# Exploring a Minibinder Interface with an Archease Domain

The target is an archease domain-containing protein from Fervidobacterium thailandense.

Target sequence: MFKDISHTADLAYEVVCRDGEELLKDVIEIVRTHTEFQEEAVRGKNGAKVQKSKRKCYNKLRNLDNVDEDLLFDIVNEIILIIDTGYFPTKVEGTCVYFESRKAVCRLKALTYHMLTIEKEGDNFRIRMVFDV

Starting binder sequence: MLDVEELLEKMKSYGRKERVYRIYKIFVEALLEVENEGYSPEEAEELERRIEERFLRKLESFLRREERSREREKRKERKQ

Computed backbone of the complex, before any changes:
């Protein structure tokens, strides 16, 4: 029997927000905190895609009353996955996330279903997220 | 650990075909984007490895939730 070190230390965050825009701003900040940026990618003669940008809009986040764990799981994990396509999230407007071309490695492997919750508290929502690292 | 085919088969056996399709579609789209971005072969291989790892971790998390849900159903049946 050997166990070790493995630490099953996950990273847990609790987000308190009024709406989907605030949620997304907090999510991309959490992601940035755990991301290591690489030097500007050098592309050969094809030209780097470093000037490209990308936008993903999540209109279902406009009303957090209708948001469940599956939607959170899908959206947050998509944002993290897009980093591995060479695009890093830099800005939120409304329920849209804007990505800029940039090589980066994020330590967060996935948002998990473990203890994933969203609960309304007065004018706010409290969201618990546990990430696998 | 579990490989992609094994995870997909377990999720399909739990009757979550729509969820499986959606999760897989996002993964395939990310791989296609990397193939179409003009990365060097070495860079593309590295990015694709990371994309696959995230996909496997996502499937594993979903599988664990489904397994816990089935265990709760078994316990309810025994207590009735």
């Amino acid at each position: 029997m050997f166990k070790d070190i493995s630490h099953t230390a996950d990273l847990a965050y609790e987000v308190v927000c009024r709406d989907g825009e605030e949620l997304l701003k907090d999510v991309i900040e959490i992601v940035r905190t755990h991301t290591e940026f690489q030097e500007e990618a050098v592309r050969g003669k094809n030209g780097a895609k470093v000037q490209k940008s990308k936008r993903k809009c999540y209109n279902k986040l406009r009303n957090l009353d209708n948001v469940d764990e599956d939607l959170l799981f899908d959206i947050v994990n998509e944002i993290i996955l897009i980093i591995d396509t060479g695009y890093f999230p830099t800005k939120v407007e409304g329920t849209c996330v804007y990505f800029e071309s940039r090589k980066a490695v994020c330590r967060l492997k996935a948002l998990t279903y473990h203890m994933l919750t969203i609960e309304k508290e007065g004018d706010n929502f409290r969201i618990r997220m546990v990430f696998d690292v | 650990m579990l490989d992609v085919e094994e995870l997909l088969e377990k999720m399909k056996s739990y009757g979550r075909k729509e969820r499986v399709y959606r999760i897989y579609k996002i993964f395939v789209e990310a791989l296609l984007e990397v193939e179409n971005e003009g990365y060097s072969p070495e860079e593309a291989e590295e990015l694709e490895r990371r994309i696959e790892e995230r996909f496997l971790r996502k499937l594993e998390s979903f599988l664990r939730r489904e397994e816990r849900s089935r265990e709760r159903e078994k316990r309810k049946e025994r207590k009735q």

The structures and binding outcomes described here are all computed predictions rather than measurements.

## 1. Arg19→His + Ala30→His + Val34→Ser

Q: What do these three substitutions along the binder's second helix do?

A: They are predicted to impair binding severely, leaving no reliable placement on the target. In the starting design, Arg19 touches target Asp70, forms a salt bridge with Asp74 and hydrogen bonds to Tyr113. Binder Ala30 and Val34 rest against target Leu81 and Thr85. Lost charge, added bulk or poorer packing could each be responsible. The starting design remains the running best.

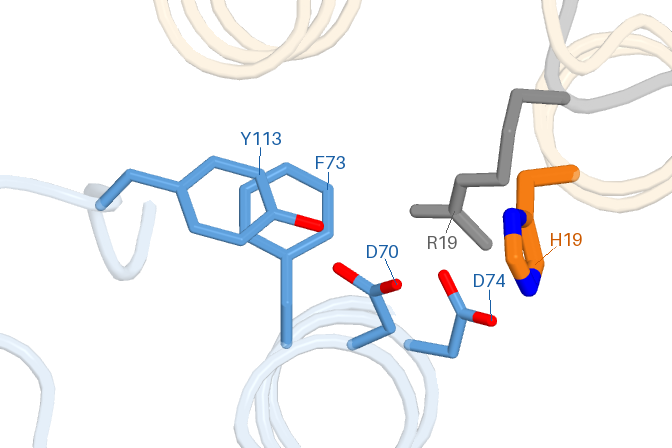
Arg19→His near target Asp70, Asp74 and Tyr113, with the old side chain gray, the new one orange and target residues blue. Throughout, dashed lines are the polar contacts of just the one model drawn; the text follows the consensus of the predictions, so the two can differ.

## 2. Arg19→Leu + Tyr39→Phe + Glu53→Pro

Q: How does the binder fare with three polar side chains made nonpolar?

A: It is predicted to bind far more weakly, and the variant is dropped. No dependable complex emerges. The substitutions remove the charges that pair with target Asp74 and Lys109, along with the hydroxyl of binder Tyr39, a loop residue that hydrogen bonds to the target's Thr85 backbone. Proline may also distort the binder's third helix.

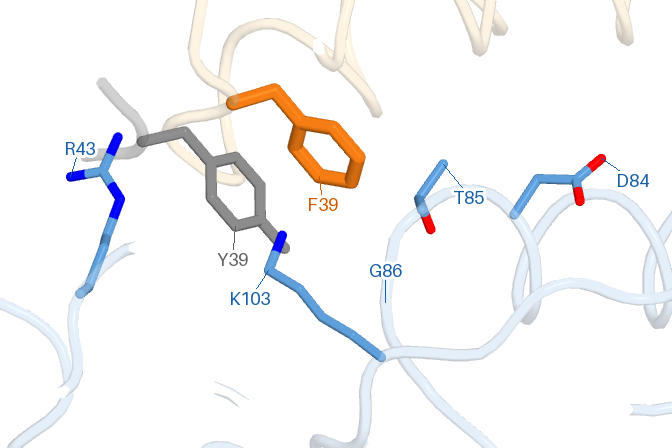
Tyr39→Phe beside target Asp84, Thr85, Gly86 and Lys103.

## 3. Ala30→Phe

Q: What happens when binder Ala30 alone gains an aromatic ring?

A: The substitution is predicted to be highly damaging, so alanine stays. Its methyl group meets target Leu81, whereas the phenylalanine variant cannot be placed with confidence. A hydrophobic neighbor does not guarantee spare room, and the ring is probably too large here.

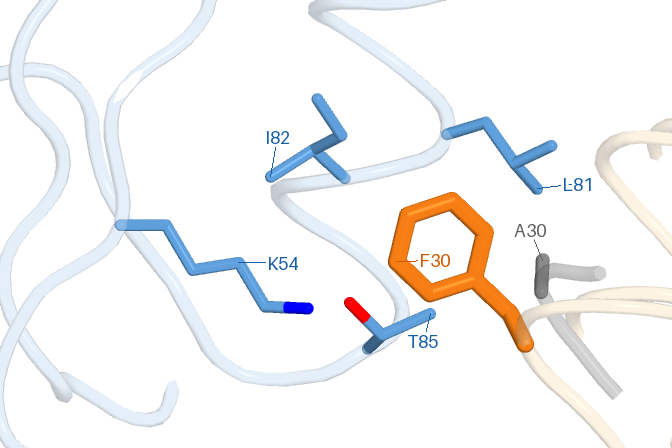
Ala30→Phe among target Lys54, Leu81, Ile82 and Thr85.

## 4. Arg19→Ser + Phe62→Tyr + Arg65→Ile

Q: What follows from changing three binder residues around target Tyr113?

A: Much weaker binding is predicted, with no trustworthy bound arrangement, and the starting design stands. All three original residues contact that tyrosine, while binder Arg19 and Arg65 also pair with target Asp74 and Asp70, respectively. Removing two positive charges from an acidic patch is a plausible cause, although no substitution is isolated.

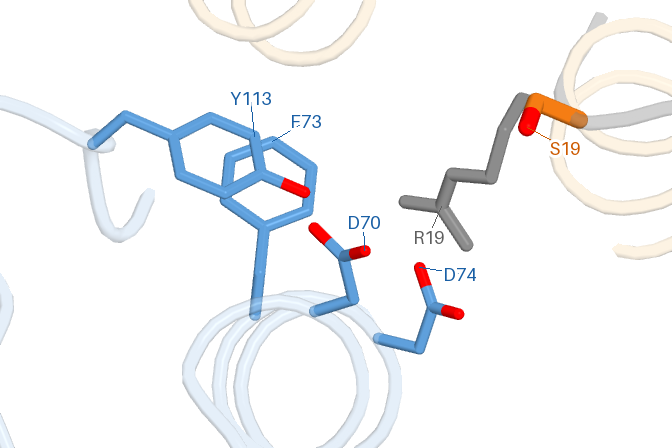
Arg19→Ser with target Asp70, Phe73, Asp74 and Tyr113.

## 5. Arg54→Ile + Lys58→Arg + Phe62→Val

Q: How do these substitutions on one face of the binder's third helix turn out?

A: Together they are predicted to be very damaging, and none is kept. The binder's position becomes uncertain. Its original Arg54 lies against target Ile80 and Leu81, pairs with Asp84, and hydrogen bonds to the backbones of Cys106, Leu108 and Lys109. Isoleucine cannot supply those polar links. The other substitutions may also disturb packing against target Phe73, Asn77 and Tyr113.

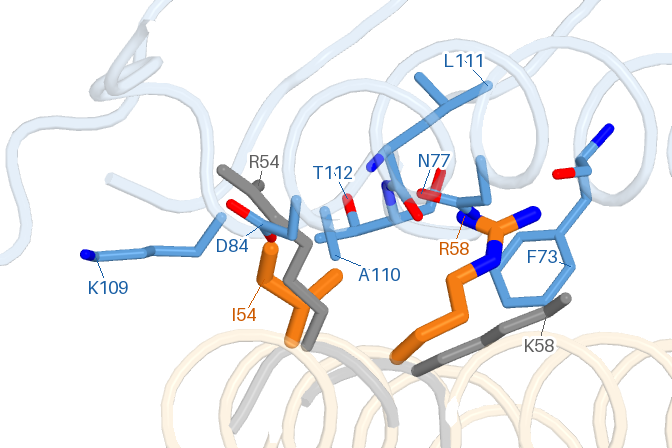
Arg54→Ile + Lys58→Arg overlaid on the earlier design's pose, near target Phe73, Asn77, Asp84 and Lys109.

## 6. Leu47→Arg

Q: What does arginine do in place of Leu47 in the binder's third helix?

A: It is predicted to improve binding greatly, and this variant becomes the running best. Leucine merely leans against target Asp84, while arginine hydrogen bonds to that residue's backbone. A long, positive hydrogen bond donor probably suits this acidic spot better. The gain comes even though binder Glu43 loses its salt bridge with target Lys103.

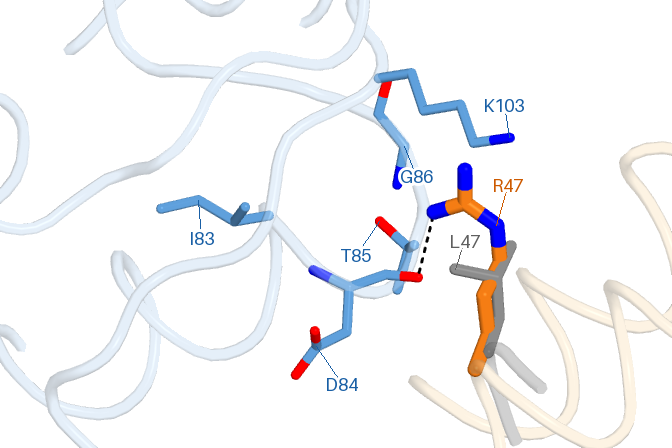
Leu47→Arg beside target Ile83, Asp84, Thr85 and Lys103.

## 7. Tyr39→Glu

Q: With Arg47 carried forward, what is the effect of glutamate at binder loop position 39?

A: The variant is predicted to bind much more weakly and is set aside. Tyrosine hydrogen bonds to the backbone of target Thr85, but with glutamate no convincing complex forms. The shorter, negative side chain probably cannot reproduce tyrosine's reach or its ability to donate a hydrogen bond.

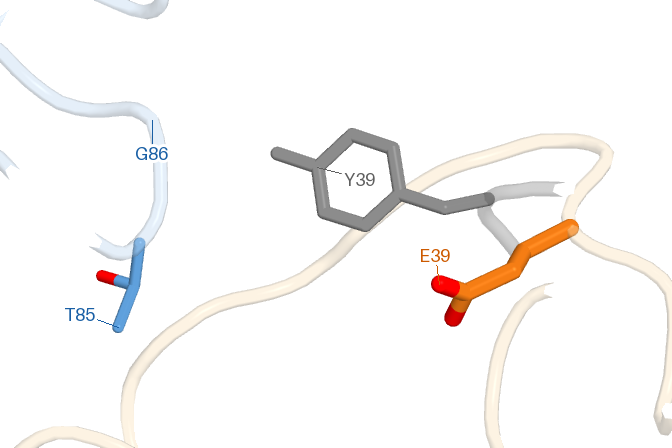
Tyr39→Glu next to target Thr85 and Gly86.

## 8. Arg50→Tyr + Glu53→Gln + Ser61→His

Q: What comes of neutralizing two charges and enlarging a serine in the binder's third helix?

A: The combination is predicted to impair binding sharply, so the running best stands. Binder Tyr50 only grazes target Asp84 and Ala104, where arginine made a salt bridge with Asp84. Binder Gln53 loses the link to target Lys109. At binder position 61, contacts with target Thr112 and the Tyr113 backbone give way to a hydrogen bond with Asp132. The binder docks differently, so this new bond belongs to another arrangement.

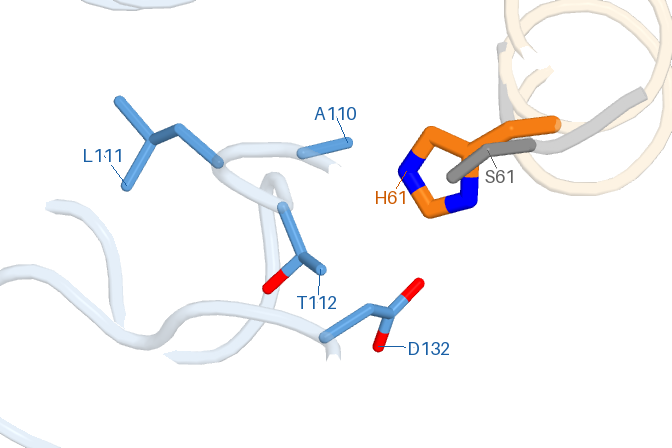
Ser61→His near target Thr112 and Asp132, with the old binder overlaid on the new pose.

## 9. Glu37→Arg

Q: What does reversing the charge at binder position 37 do?

A: The reversal is predicted to be tolerated, with little change, and Glu37 is retained. Glutamate pairs with target Lys52 and both touches and hydrogen bonds to Tyr87. Arginine gives up the salt bridge but keeps target Tyr87, reaches Val50, and hydrogen bonds to Ser101 and the Thr85 backbone. These additions may offset the loss.

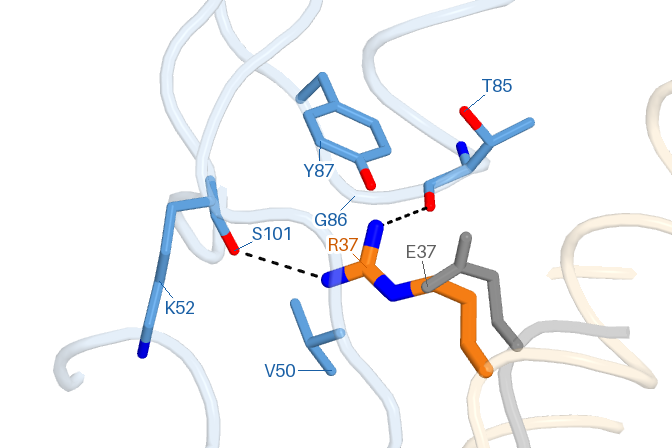
Glu37→Arg among target Val50, Lys52, Thr85, Tyr87 and Ser101.

## 10. Leu2→Gln + Ile51→Arg + Arg64→Glu

Q: How does the binder respond to one substitution within the interface and two outside it?

A: Predicted binding falls steeply, with no credible docking, and the variant is discarded. Of the original residues, only Ile51 steadily contacts the target, at Leu81 and Asp84. Putting a long, charged group against that leucine is the likeliest problem, though the other substitutions could affect the binder's fold.

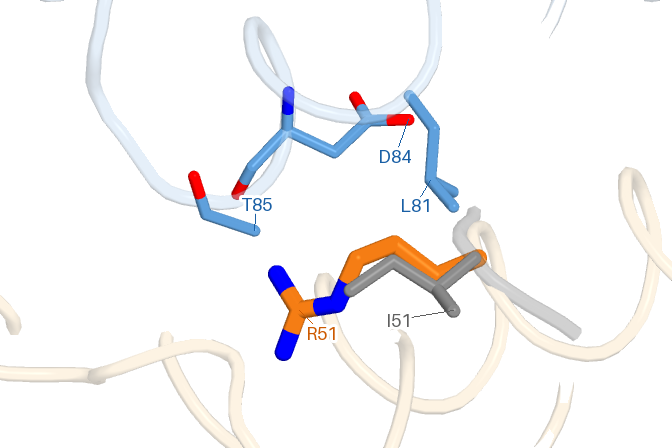
Ile51→Arg overlaid on the earlier design's pose, beside target Leu81, Asp84 and Thr85.

## 11. Arg47→Gln

Q: How does glutamine compare with arginine at binder position 47?

A: The glutamine variant is predicted to bind more weakly, so Arg47 stays. Both hydrogen bond to the backbone of target Asp84, suggesting that arginine's charge or length matters too. Nearby, binder Arg50 loses its salt bridge with target Asp84, binder Tyr39 moves its backbone hydrogen bond from target Thr85 to Gly86, and binder Glu43 pairs again with target Lys103.

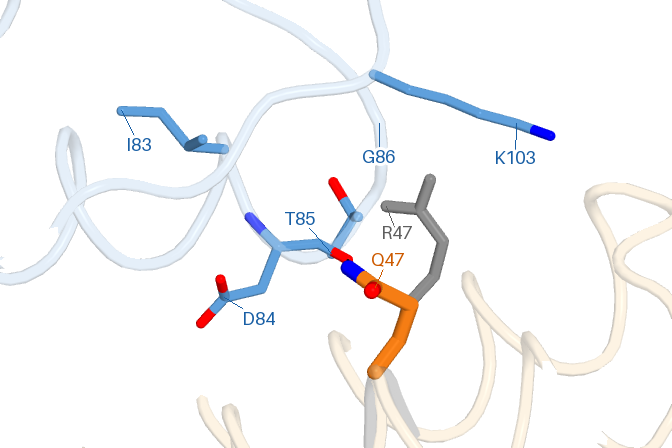
Arg47→Gln with target Asp84, Thr85, Gly86 and Lys103.

## 12. Val34→Ser + Glu43→Gln + Leu63→Phe

Q: What results from these substitutions across the binder's second and third helices?

A: They are predicted to be strongly damaging and are not adopted. Binder Val34 sits against target Thr85, which serine only brushes. Binder Gln43 hydrogen bonds to target Gln38, while binder position 63 has no lasting contact either way. The binder shifts, and its Arg19 loses target Asp70, Asp74 and Tyr113. That distant loss may matter as much as the local changes.

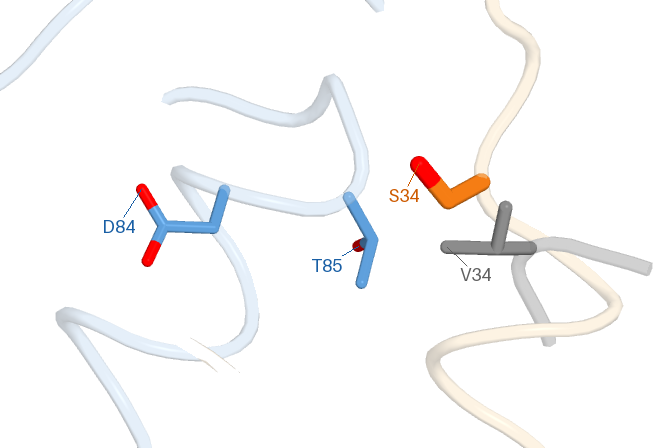
Val34→Ser beside target Asp84 and Thr85.

## 13. Arg47→Gly + Glu60→Ser + Arg64→Met

Q: What happens when three charged residues in the binder's third helix become neutral?

A: Binding is predicted to be far weaker, and the running best is unchanged. Glycine loses the hydrogen bond to target Asp84 and may loosen the helix. Binder positions 60 and 64 make no steady target contact before or after, so suspicion falls on position 47, without proof. Binder Glu37 also loses target Tyr87, although binder Lys58 gains a salt bridge with target Asp74.

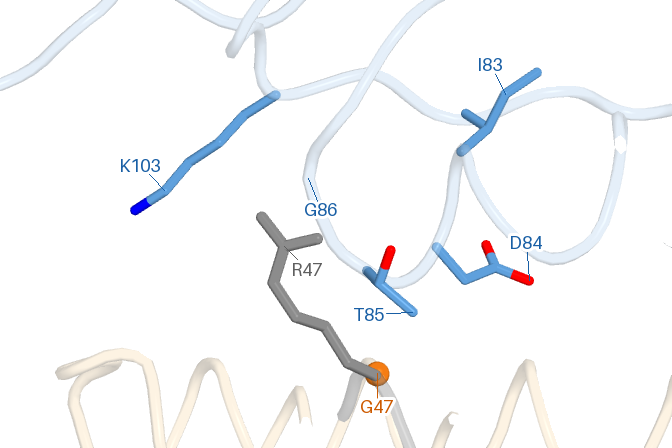
Arg47→Gly near target Ile83, Asp84, Thr85 and Lys103.

## 14. Ala30→Val + Ser61→Asn + Arg65→Ser

Q: What is the effect of enlarging two small binder residues while shortening Arg65?

A: This set is predicted to impair binding heavily and is left behind. Binder Val30 touches target Ile82 as well as Leu81, and binder Asn61 keeps serine's contacts while adding target Phe73. However, binder Ser65 cannot keep the salt bridge with target Asp70, the binder shifts, and its Glu37 leaves target Tyr87. The extra packing apparently does not compensate.

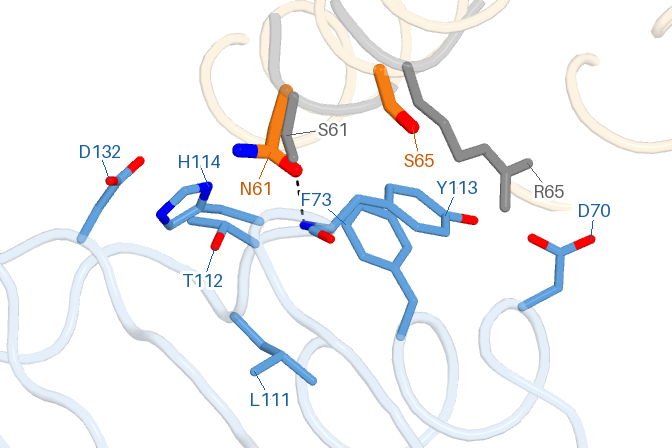
Ser61→Asn + Arg65→Ser with target Asp70, Phe73, Thr112 and Tyr113.

## 15. Glu67→Met

Q: What does methionine do at position 67, farther along the binder's third helix?

A: It is predicted to be tolerated, leaving binding about the same, and is not carried forward. Neither side chain makes a persistent target contact, which probably explains why trading charge for hydrophobicity has so little effect.

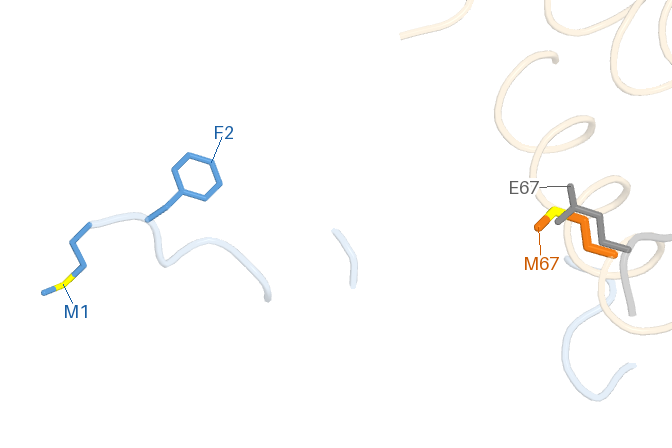
Glu67→Met shown with target Met1 and Phe2.

## 16. Ile51→Met + Arg57→Leu + Lys58→Met

Q: How do two methionines and a leucine fare in the binder's third helix?

A: The variant is predicted to bind more tightly and becomes the running best. Binder Met51 keeps contact with target Leu81 and Asp84, and binder Met58 with target Phe73 and Asn77. Binder Leu57 still touches target Lys109 but gives up the salt bridge with Asp132. Elsewhere, binder Ile23 gains target Phe73 and binder Ile26 gains target Asp74 and Glu78, while binder Ala30 leaves target Leu81. Flexible nonpolar side chains may let the helices settle better, but no single substitution can take the credit.

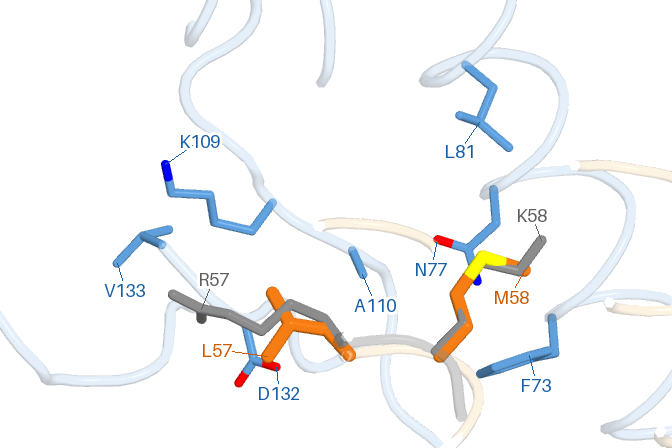
Arg57→Leu + Lys58→Met near target Phe73, Asn77, Lys109 and Asp132.

## What the predictions favor

The best design overall carries Leu47→Arg + Ile51→Met + Arg57→Leu + Lys58→Met and is predicted to bind far more tightly than the start, with a confidently modelled interface.

Final binder sequence: MLDVEELLEKMKSYGRKERVYRIYKIFVEALLEVENEGYSPEEAEERERRMEERFLLMLESFLRREERSREREKRKERKQ

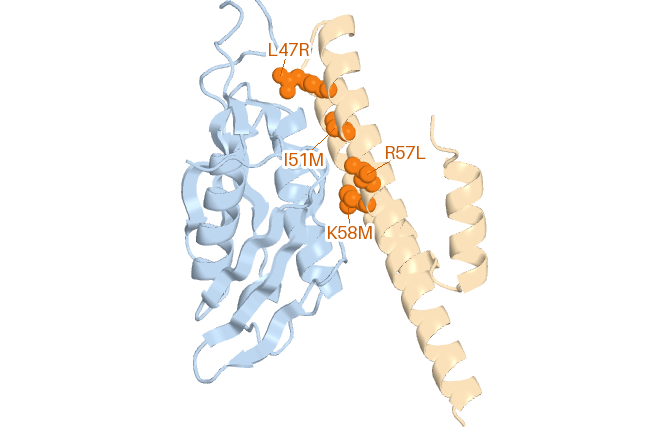
The whole final complex, with the target pale blue, the binder pale orange and side chains that differ from the start as orange spheres.

The predictions favor positive side chains facing two acidic regions. Binder Arg47, Arg50 and Arg54 gather around target Asp84, and binder Arg19 and Arg65 face the patch formed by target Glu69, Asp70 and Asp74. The evidence is clearest at binder position 47, where arginine outperforms both leucine and glutamine in single substitutions.

Between these regions, the predictions favor nonpolar side chains, tested as a group: binder Met51 against target Leu81, binder Met58 against target Phe73, and binder Leu57 alongside target Lys109. They also prefer a small alanine at binder position 30 and a tyrosine at 39 that reaches the target's Thr85 backbone. Binder Val34, Glu53, Ser61 and Phe62 supply further contacts, though none is tested alone. Binder position 37 accepts either glutamate or arginine against target Tyr87.

The predictions argue against a bulky ring at binder position 30 and a negative charge at 39. More tentatively, because the evidence comes from combined substitutions, they disfavor a charge at 51, proline or glycine within the third helix, and removal of the arginines that face the target's two acidic regions.